Engineer: The target is the Fido domain-containing protein from Corynebacterium diphtheriae.

Target sequence: MSGNSGASPQDMVKKLVYLSCTLNQKCGQRTGPHREPEPFLGFSVRDRSGLEGAIASVFQSSFDVLLYPTIYDQAAALLFKLANGHYFQDGNKRTAFHLCLAYLRANNVHVSPPRSDDVITLLQTTVSRSGSQENGIAFVRQKLLDWTVD

Starting minibinder: MELIKREKWRDKETGKELTADVYKDGDNYVIRFMDGDEFILELRATTEKEAFAFAKLVIAVYAEEELE

Modelled complex:
Amino acid sequence: MSGNSGASPQDMVKKLVYLSCTLNQKCGQRTGPHREPEPFLGFSVRDRSGLEGAIASVFQSSFDVLLYPTIYDQAAALLFKLANGHYFQDGNKRTAFHLCLAYLRANNVHVSPPRSDDVITLLQTTVSRSGSQENGIAFVRQKLLDWTVD
Amino acid sequence: MELIKREKWRDKETGKELTADVYKDGDNYVIRFMDGDEFILELRATTEKEAFAFAKLVIAVYAEEELE
Repeated sequence: MSGNSGASPQDMVKKLVYLSCTLNQKCGQRTGPHREPEPFLGFSVRDRSGLEGAIASVFQSSFDVLLYPTIYDQAAALLFKLANGHYFQDGNKRTAFHLCLAYLRANNVHVSPPRSDDVITLLQTTVSRSGSQENGIAFVRQKLLDWTVD
Repeated sequence: MELIKREKWRDKETGKELTADVYKDGDNYVIRFMDGDEFILELRATTEKEAFAFAKLVIAVYAEEELE
């Protein structure tokens, strides 16, 4: 591919990292309006390098073939990897879920999922029952497809 | 800077309004994101396609409600 010095997958990864941190902070602020206003009102990043690597891996290719070729594959990988990677101090599954939903919506995919607490429970079960990361991602991808509305 | 696209989202039930304005600044693009009249953040992109995609993404992220 000839030089495209202005547009890179690394730019998208950096923006997704930034927005995942934003969502994590919002998840930590879900308590009522009389909770203490603090500089650290949300949750915080525990492993920034791991978070960046996890998100970058979603857009990785091998032999010029994307590991996650469709929007559903990418969204499921984002959800599974961030839910289980412990990149945030708290709220990992909830953050992963909201990032996944935002990613789908930004790509004109609309899903009607269960409540976040039910999805979190589903994700915990997926980790305990899957034999591999790829099996877990495939399970999540099927759930996103099942929840899709027009 | 020249405004080339405005992405807007409104929650019909709450009236919450989110705006991502994409400006062309020479060979670069600036995305200004607002919640109502409040400036939230400004980001840069190097291609128009990326700027438009990111404008949609930032709106989608900020439109997410806490499901519990």

Analyst: All structures and binding outcomes here come from computed predictions, not measurements.

Engineer: What does E50R do in the binder's helix?

Analyst: It is predicted to be damaging. Glu50 sits near the like-charged target Asp11, so arginine looks sensible, yet the candidate has no reliable bound arrangement. The contacts don't explain why.

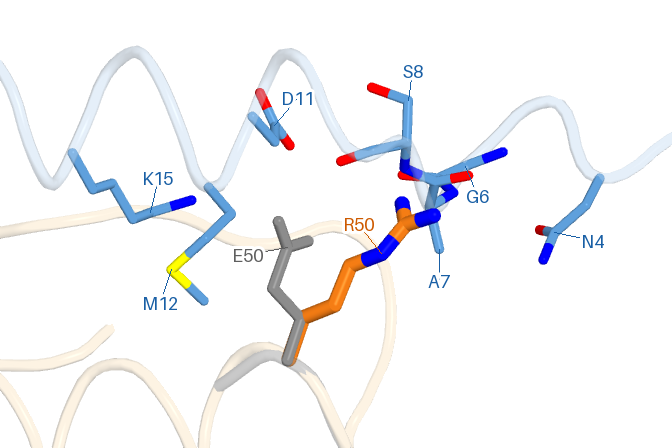
E50R overlaid on the earlier pose near target Asp11, Met12 and Lys15, with the old side chain gray, the new orange and target residues blue. These views use one predicted model apiece and draw its polar contacts as dashes; the discussion ignores those that don't recur across predictions.

Engineer: And A45S, E50I, K56E and V61I together?

Analyst: This set is predicted to be damaging, leaving the binder's placement uncertain. Ala45 has no steady contact, but Lys56 rests on target Ala106 and Val61 on target Leu19 and Leu23. Disturbing either could outweigh removing Glu50's charge. The starting design remains the current lead.

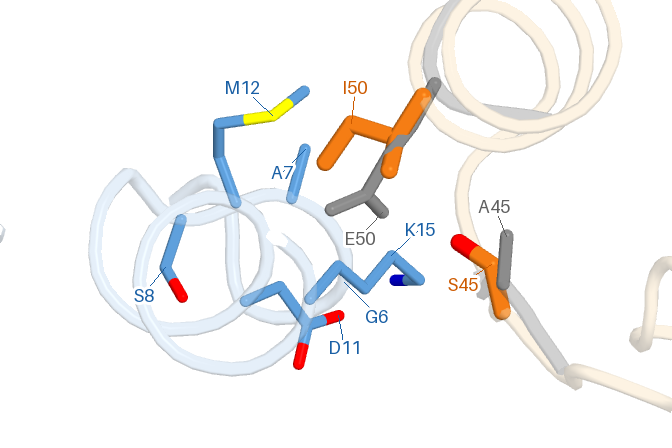
E50I and A45S overlaid on the earlier pose near target Asp11, Met12 and Lys15.

Engineer: What about L43M, in the fourth strand?

Analyst: That is predicted to be advantageous. Leu43 has no consistent partner, whereas methionine lies against target Tyr18, probably because its longer, flexible chain reaches the ring. Binder Leu67 also picks up target Cys27. This becomes the current lead.

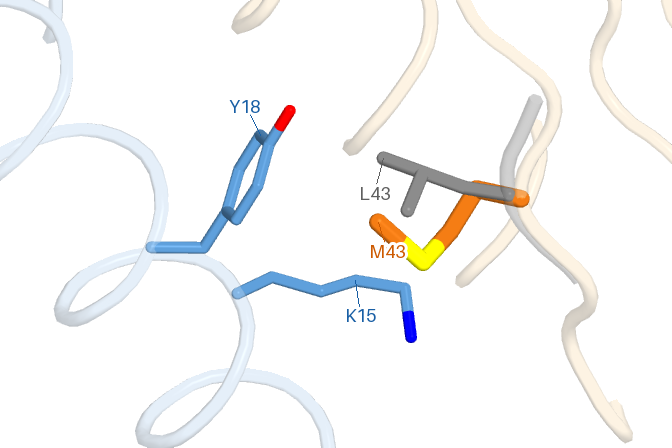
L43M with target Lys15 and Tyr18.

Engineer: Next is A45L, on the same strand.

Analyst: It is predicted to be severely damaging. Ala45 makes no steady target contact, and with leucine no dependable complex emerges. Lost contacts offer no explanation, so the cause is unclear.

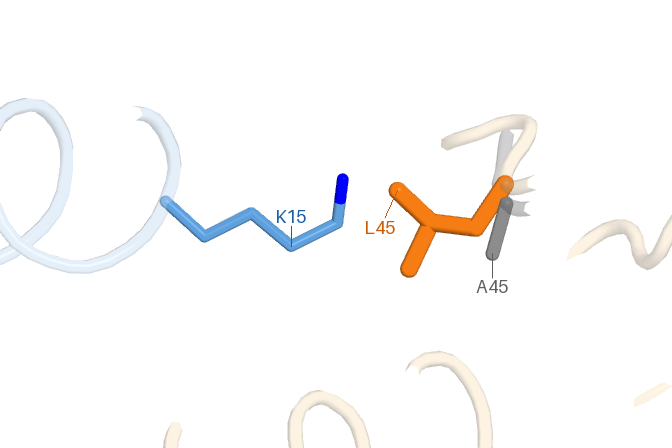
A45L overlaid on the earlier pose beside target Lys15.

Engineer: How does A53L with E68S fare?

Analyst: The pair is predicted to be strongly advantageous and becomes the current lead. Ala53 only grazes target Met12, while leucine packs against Met12 and Ala106, plausibly filling a hydrophobic gap. At the binder's tip, Glu68 brushes several target residues, including the acidic Asp117, and serine has no steady contact. Added packing and removed charge could both help.

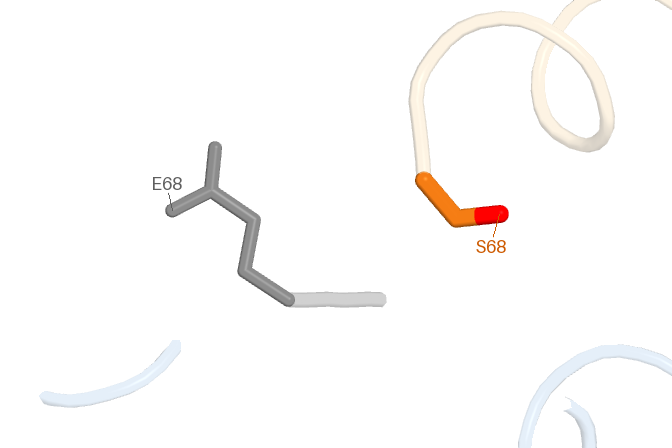
E68S with the old binder overlaid on the new pose and no target residue near enough to draw.

Engineer: Now M43K, E50Q, L53A and K56H?

Analyst: Together they are predicted to be very damaging, with no trustworthy docking. Binder Met43, lying against target Lys15 and Tyr18, becomes a positive charge beside that lysine, and Leu53 loses the bulk that reaches target Met12 and Ala106. Both are plausible causes, though positions 50 and 56 also touch the target.

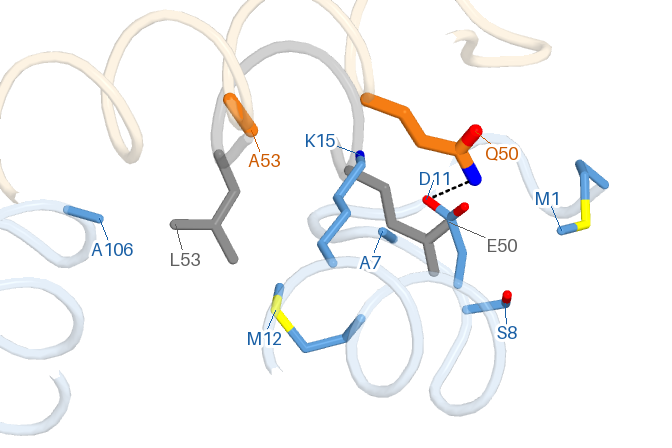
E50Q and L53A near target Asp11, Met12, Lys15 and Ala106.

Engineer: What happens with L53M, V61R, E64I and E65R?

Analyst: A heavily damaging effect is predicted, and the binder has no clear placement. Arginine replaces a valine nestled against target Leu19 and Leu23, a poor setting for a charge. Isoleucine also cannot make Glu64's side-chain hydrogen bond to target His98. No single substitution is isolated.

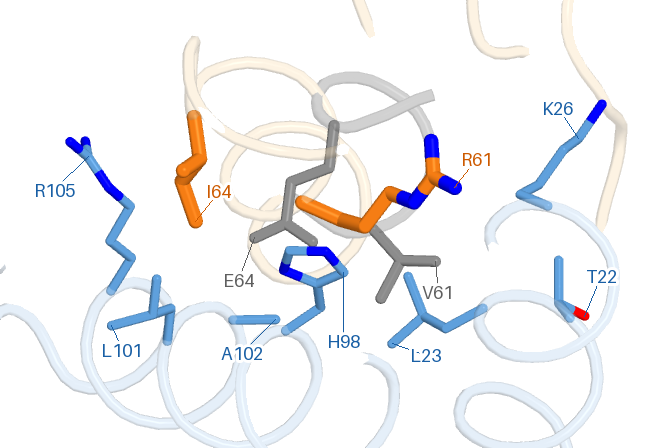
V61R and E64I near target Leu23, His98 and Arg105.

Engineer: What does A45L do on the current lead?

Analyst: Here it is predicted to be tolerated, with no net change. Leucine packs against target Lys15, which alanine only skims. Binder Met43 and Phe54 gain contacts, while Leu53 loses target Met12 and Leu57 loses target Tyr103. It is not kept, but the contrast with its earlier result shows that background matters.

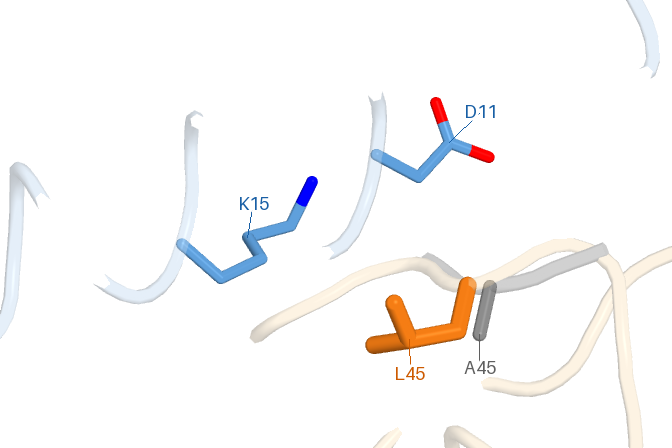
A45L with target Asp11 and Lys15.

Engineer: And V61S with E65K?

Analyst: These are predicted to be highly damaging. Serine still touches target Leu19 and Leu23, but a small polar group probably covers them less well than valine. Position 65 has no steady contact either way. The binder shifts, losing Thr46's hydrogen bond to target Asp11 and Phe54's packing on target Leu19.

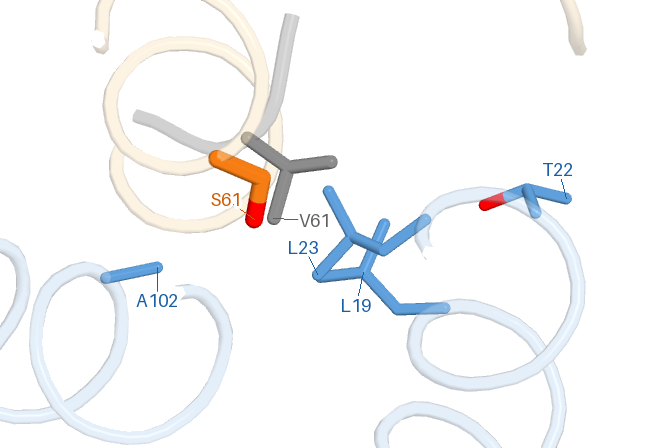
V61S among target Leu19, Thr22, Leu23 and Ala102.

Engineer: What about E50I plus L57Y?

Analyst: That candidate is predicted to be severely damaging, with no credible binding mode. Binder Leu57 fits among target Leu19, Ala102, Tyr103 and Ala106, where tyrosine may be too bulky. Glu50's contacts with target Asp11 and Met12 are also at stake, so the blame may be shared.

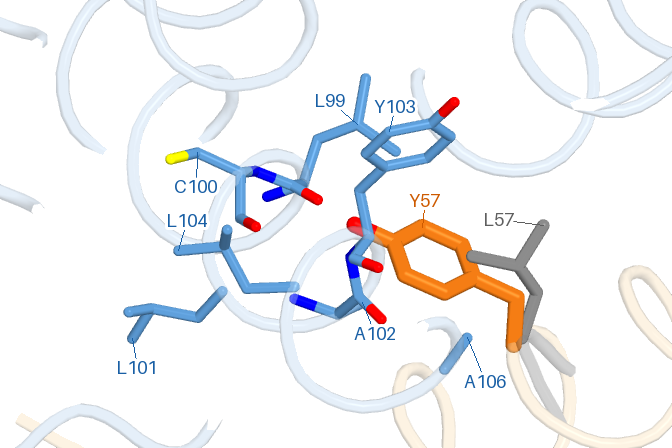
L57Y overlaid on the earlier pose near target Ala102, Tyr103 and Ala106.

Engineer: Next come F52Y, A60L and E66N.

Analyst: The trio is predicted to be advantageous and is carried forward. Ala60 touches target Ala102, whereas leucine extends to Arg105 and Ala106 too. Tyr52 has no steady contact and Asn66 only brushes target His98, making Leu60 the likeliest contributor, though unproven. Binder Phe54 gains target Met12 and Leu16 as Leu53 lets go of Met12.

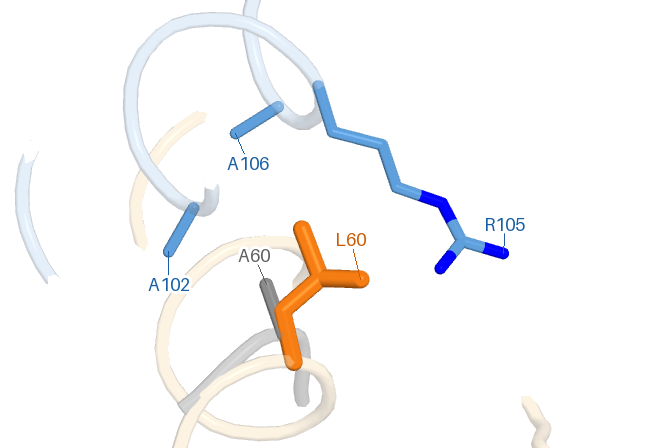
A60L with target Ala102, Arg105 and Ala106.

Engineer: What does L41V do?

Analyst: It is predicted to be tolerated, with essentially no change. Both side chains rest on target Tyr18, so a smaller hydrophobic group seems sufficient at this strand position. Binder Val58 gains target Leu19 while Met43 loses it. The current lead stays.

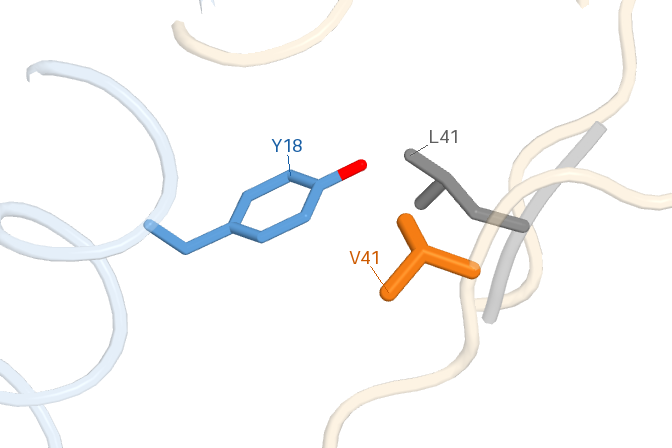
L41V beside target Tyr18.

Engineer: How about T46K, E50K, K56R and L67G?

Analyst: The prediction is strongly damaging. Glycine strips away the side chain with which Leu67 covers target Leu23, Lys26, Cys27 and His98. Thr46's hydrogen bond to the target Gly6 backbone disappears, as does Glu50's salt bridge to target Lys15. Arg56 retains target Ala106, but the binder shifts, perhaps because both ends loosen.

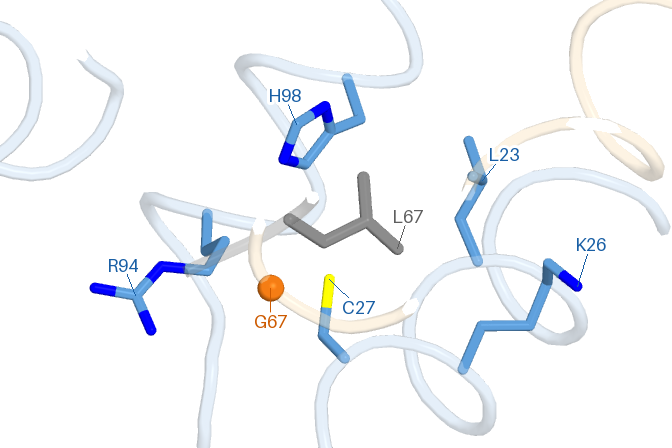
L67G near target Leu23, Lys26, Cys27 and His98.

Engineer: And T46E with L67F?

Analyst: This pair is predicted to be tolerated, about level with the current lead, and is not kept. Phenylalanine preserves Leu67's packing and adds a backbone hydrogen bond to target Arg94. Glu46 gives up target Gly6 and sits near the like-charged Asp11. A gain and a loss may cancel.

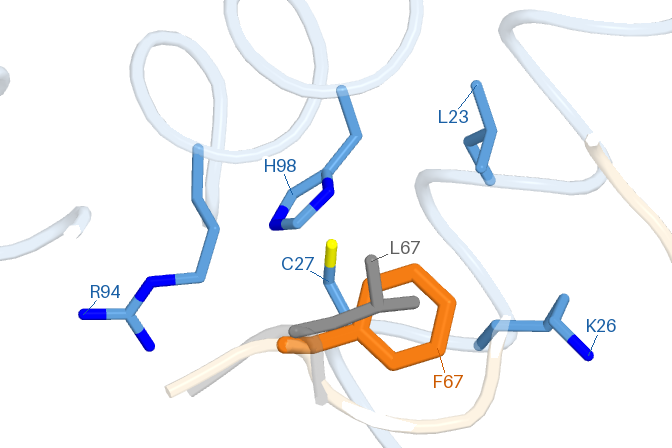
L67F with target Leu23, Lys26, Cys27, Arg94 and His98.

Engineer: What about combining L41V, A45L, T46K and E50R?

Analyst: The combination is predicted to be advantageous and becomes the current lead. Val41 keeps target Tyr18, while the others converge on target Asp11. Leu45 packs against it, Lys46 trades Gly6 for a backbone hydrogen bond to it, and Arg50 forms a salt bridge with it, replacing Glu50's bridge to Lys15. Arg50 also hydrogen-bonds to the target backbone at Ala7 and Ser8. Since E50R alone is damaging in the starting design, arginine probably needs supportive surroundings.

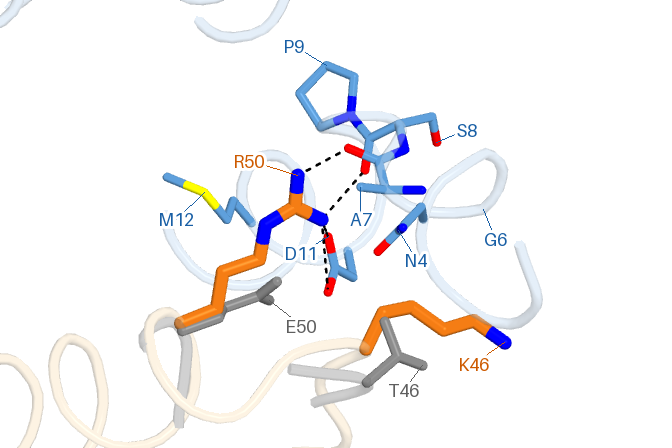
E50R and T46K with target Gly6, Ala7, Ser8, Asp11 and Met12.

Engineer: And V41F, K46I and K56M?

Analyst: They are predicted to be very damaging. Phe41 still meets target Tyr18 and Met56 still meets target Ala106, but Ile46 lacks the hydrogen bond to target Asp11. Binder Met43 loses Tyr18 and Leu19, possibly crowded by the new ring. Removing two positive charges may also matter.

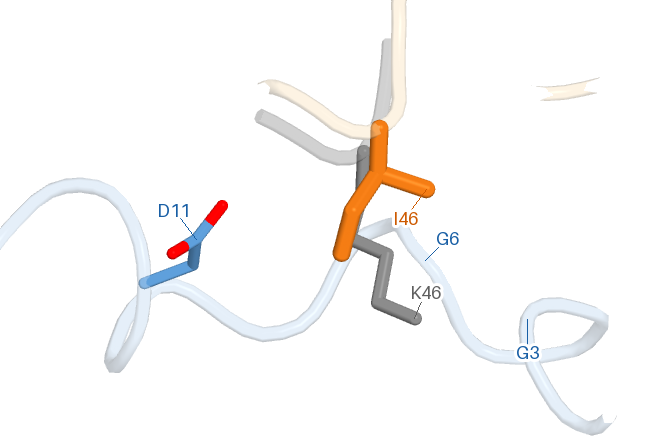
K46I with target Gly6 and Asp11.

Engineer: What do L45V, L53F and L57K do?

Analyst: A severely damaging result is predicted, with no reliable complex. Lysine would bury a charge where Leu57 meets target Leu19, Ala102, Tyr103 and Ala106, the likeliest problem. Phe53 could also crowd target Ala106 and Asn107, and Val45 may fall short of target Asp11.

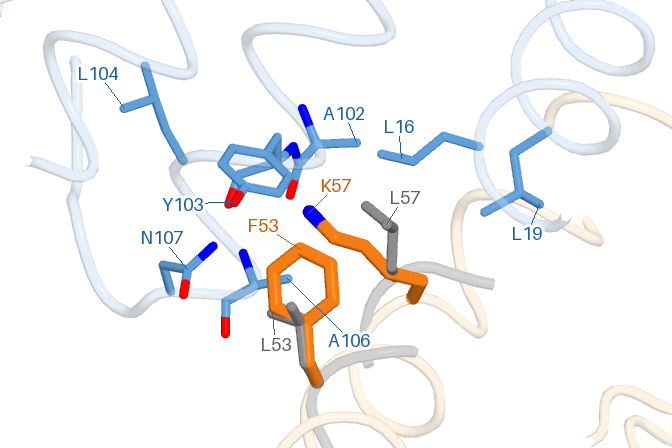
L57K and L53F overlaid on the earlier pose near target Leu19, Tyr103, Ala106 and Asn107.

Engineer: Which design is best overall?

Analyst: The one carrying L41V, L43M, A45L, T46K, E50R, F52Y, A53L, A60L, E66N and E68S. It is predicted to be strongly advantageous over the start, with a confidently modelled interface.

Final sequence: MELIKREKWRDKETGKELTADVYKDGDNYVIRFMDGDEFIVEMRLKTEKRAYLFAKLVILVYAEENLS

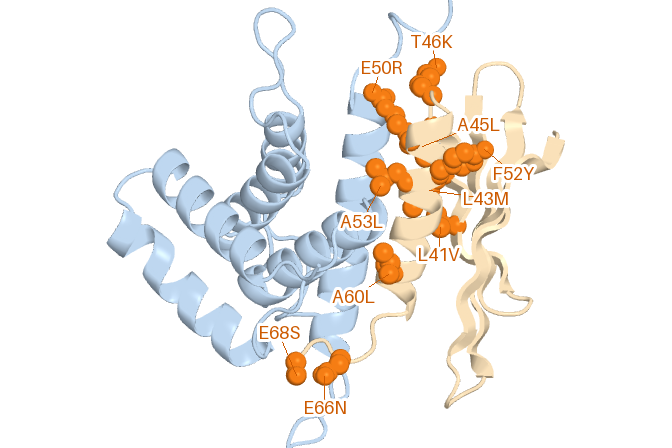
The final complex, with the target pale blue, the binder pale orange and side chains that differ from the start as orange spheres.

Engineer: What does this target want from a binder?

Analyst: The predictions favor a hydrophobic helix face, with binder Leu53, Phe54, Leu57, Leu60 and Val61 covering the target patch around Leu16, Leu19, Leu23, Ala102 and Ala106. Beside it, they favor binder Met43 and valine or leucine at 41 against target Tyr18. At one end, leucine or phenylalanine at binder position 67 suits target Cys27 and His98. At the other, binder Leu45, Lys46 and Arg50 suit target Asp11 as a group, in the improved background.

The predictions argue against charged or polar side chains at 43, 57 and 61, aromatic bulk at 41, 53 and 57, and glycine at 67, although those warnings all come from combined substitutions.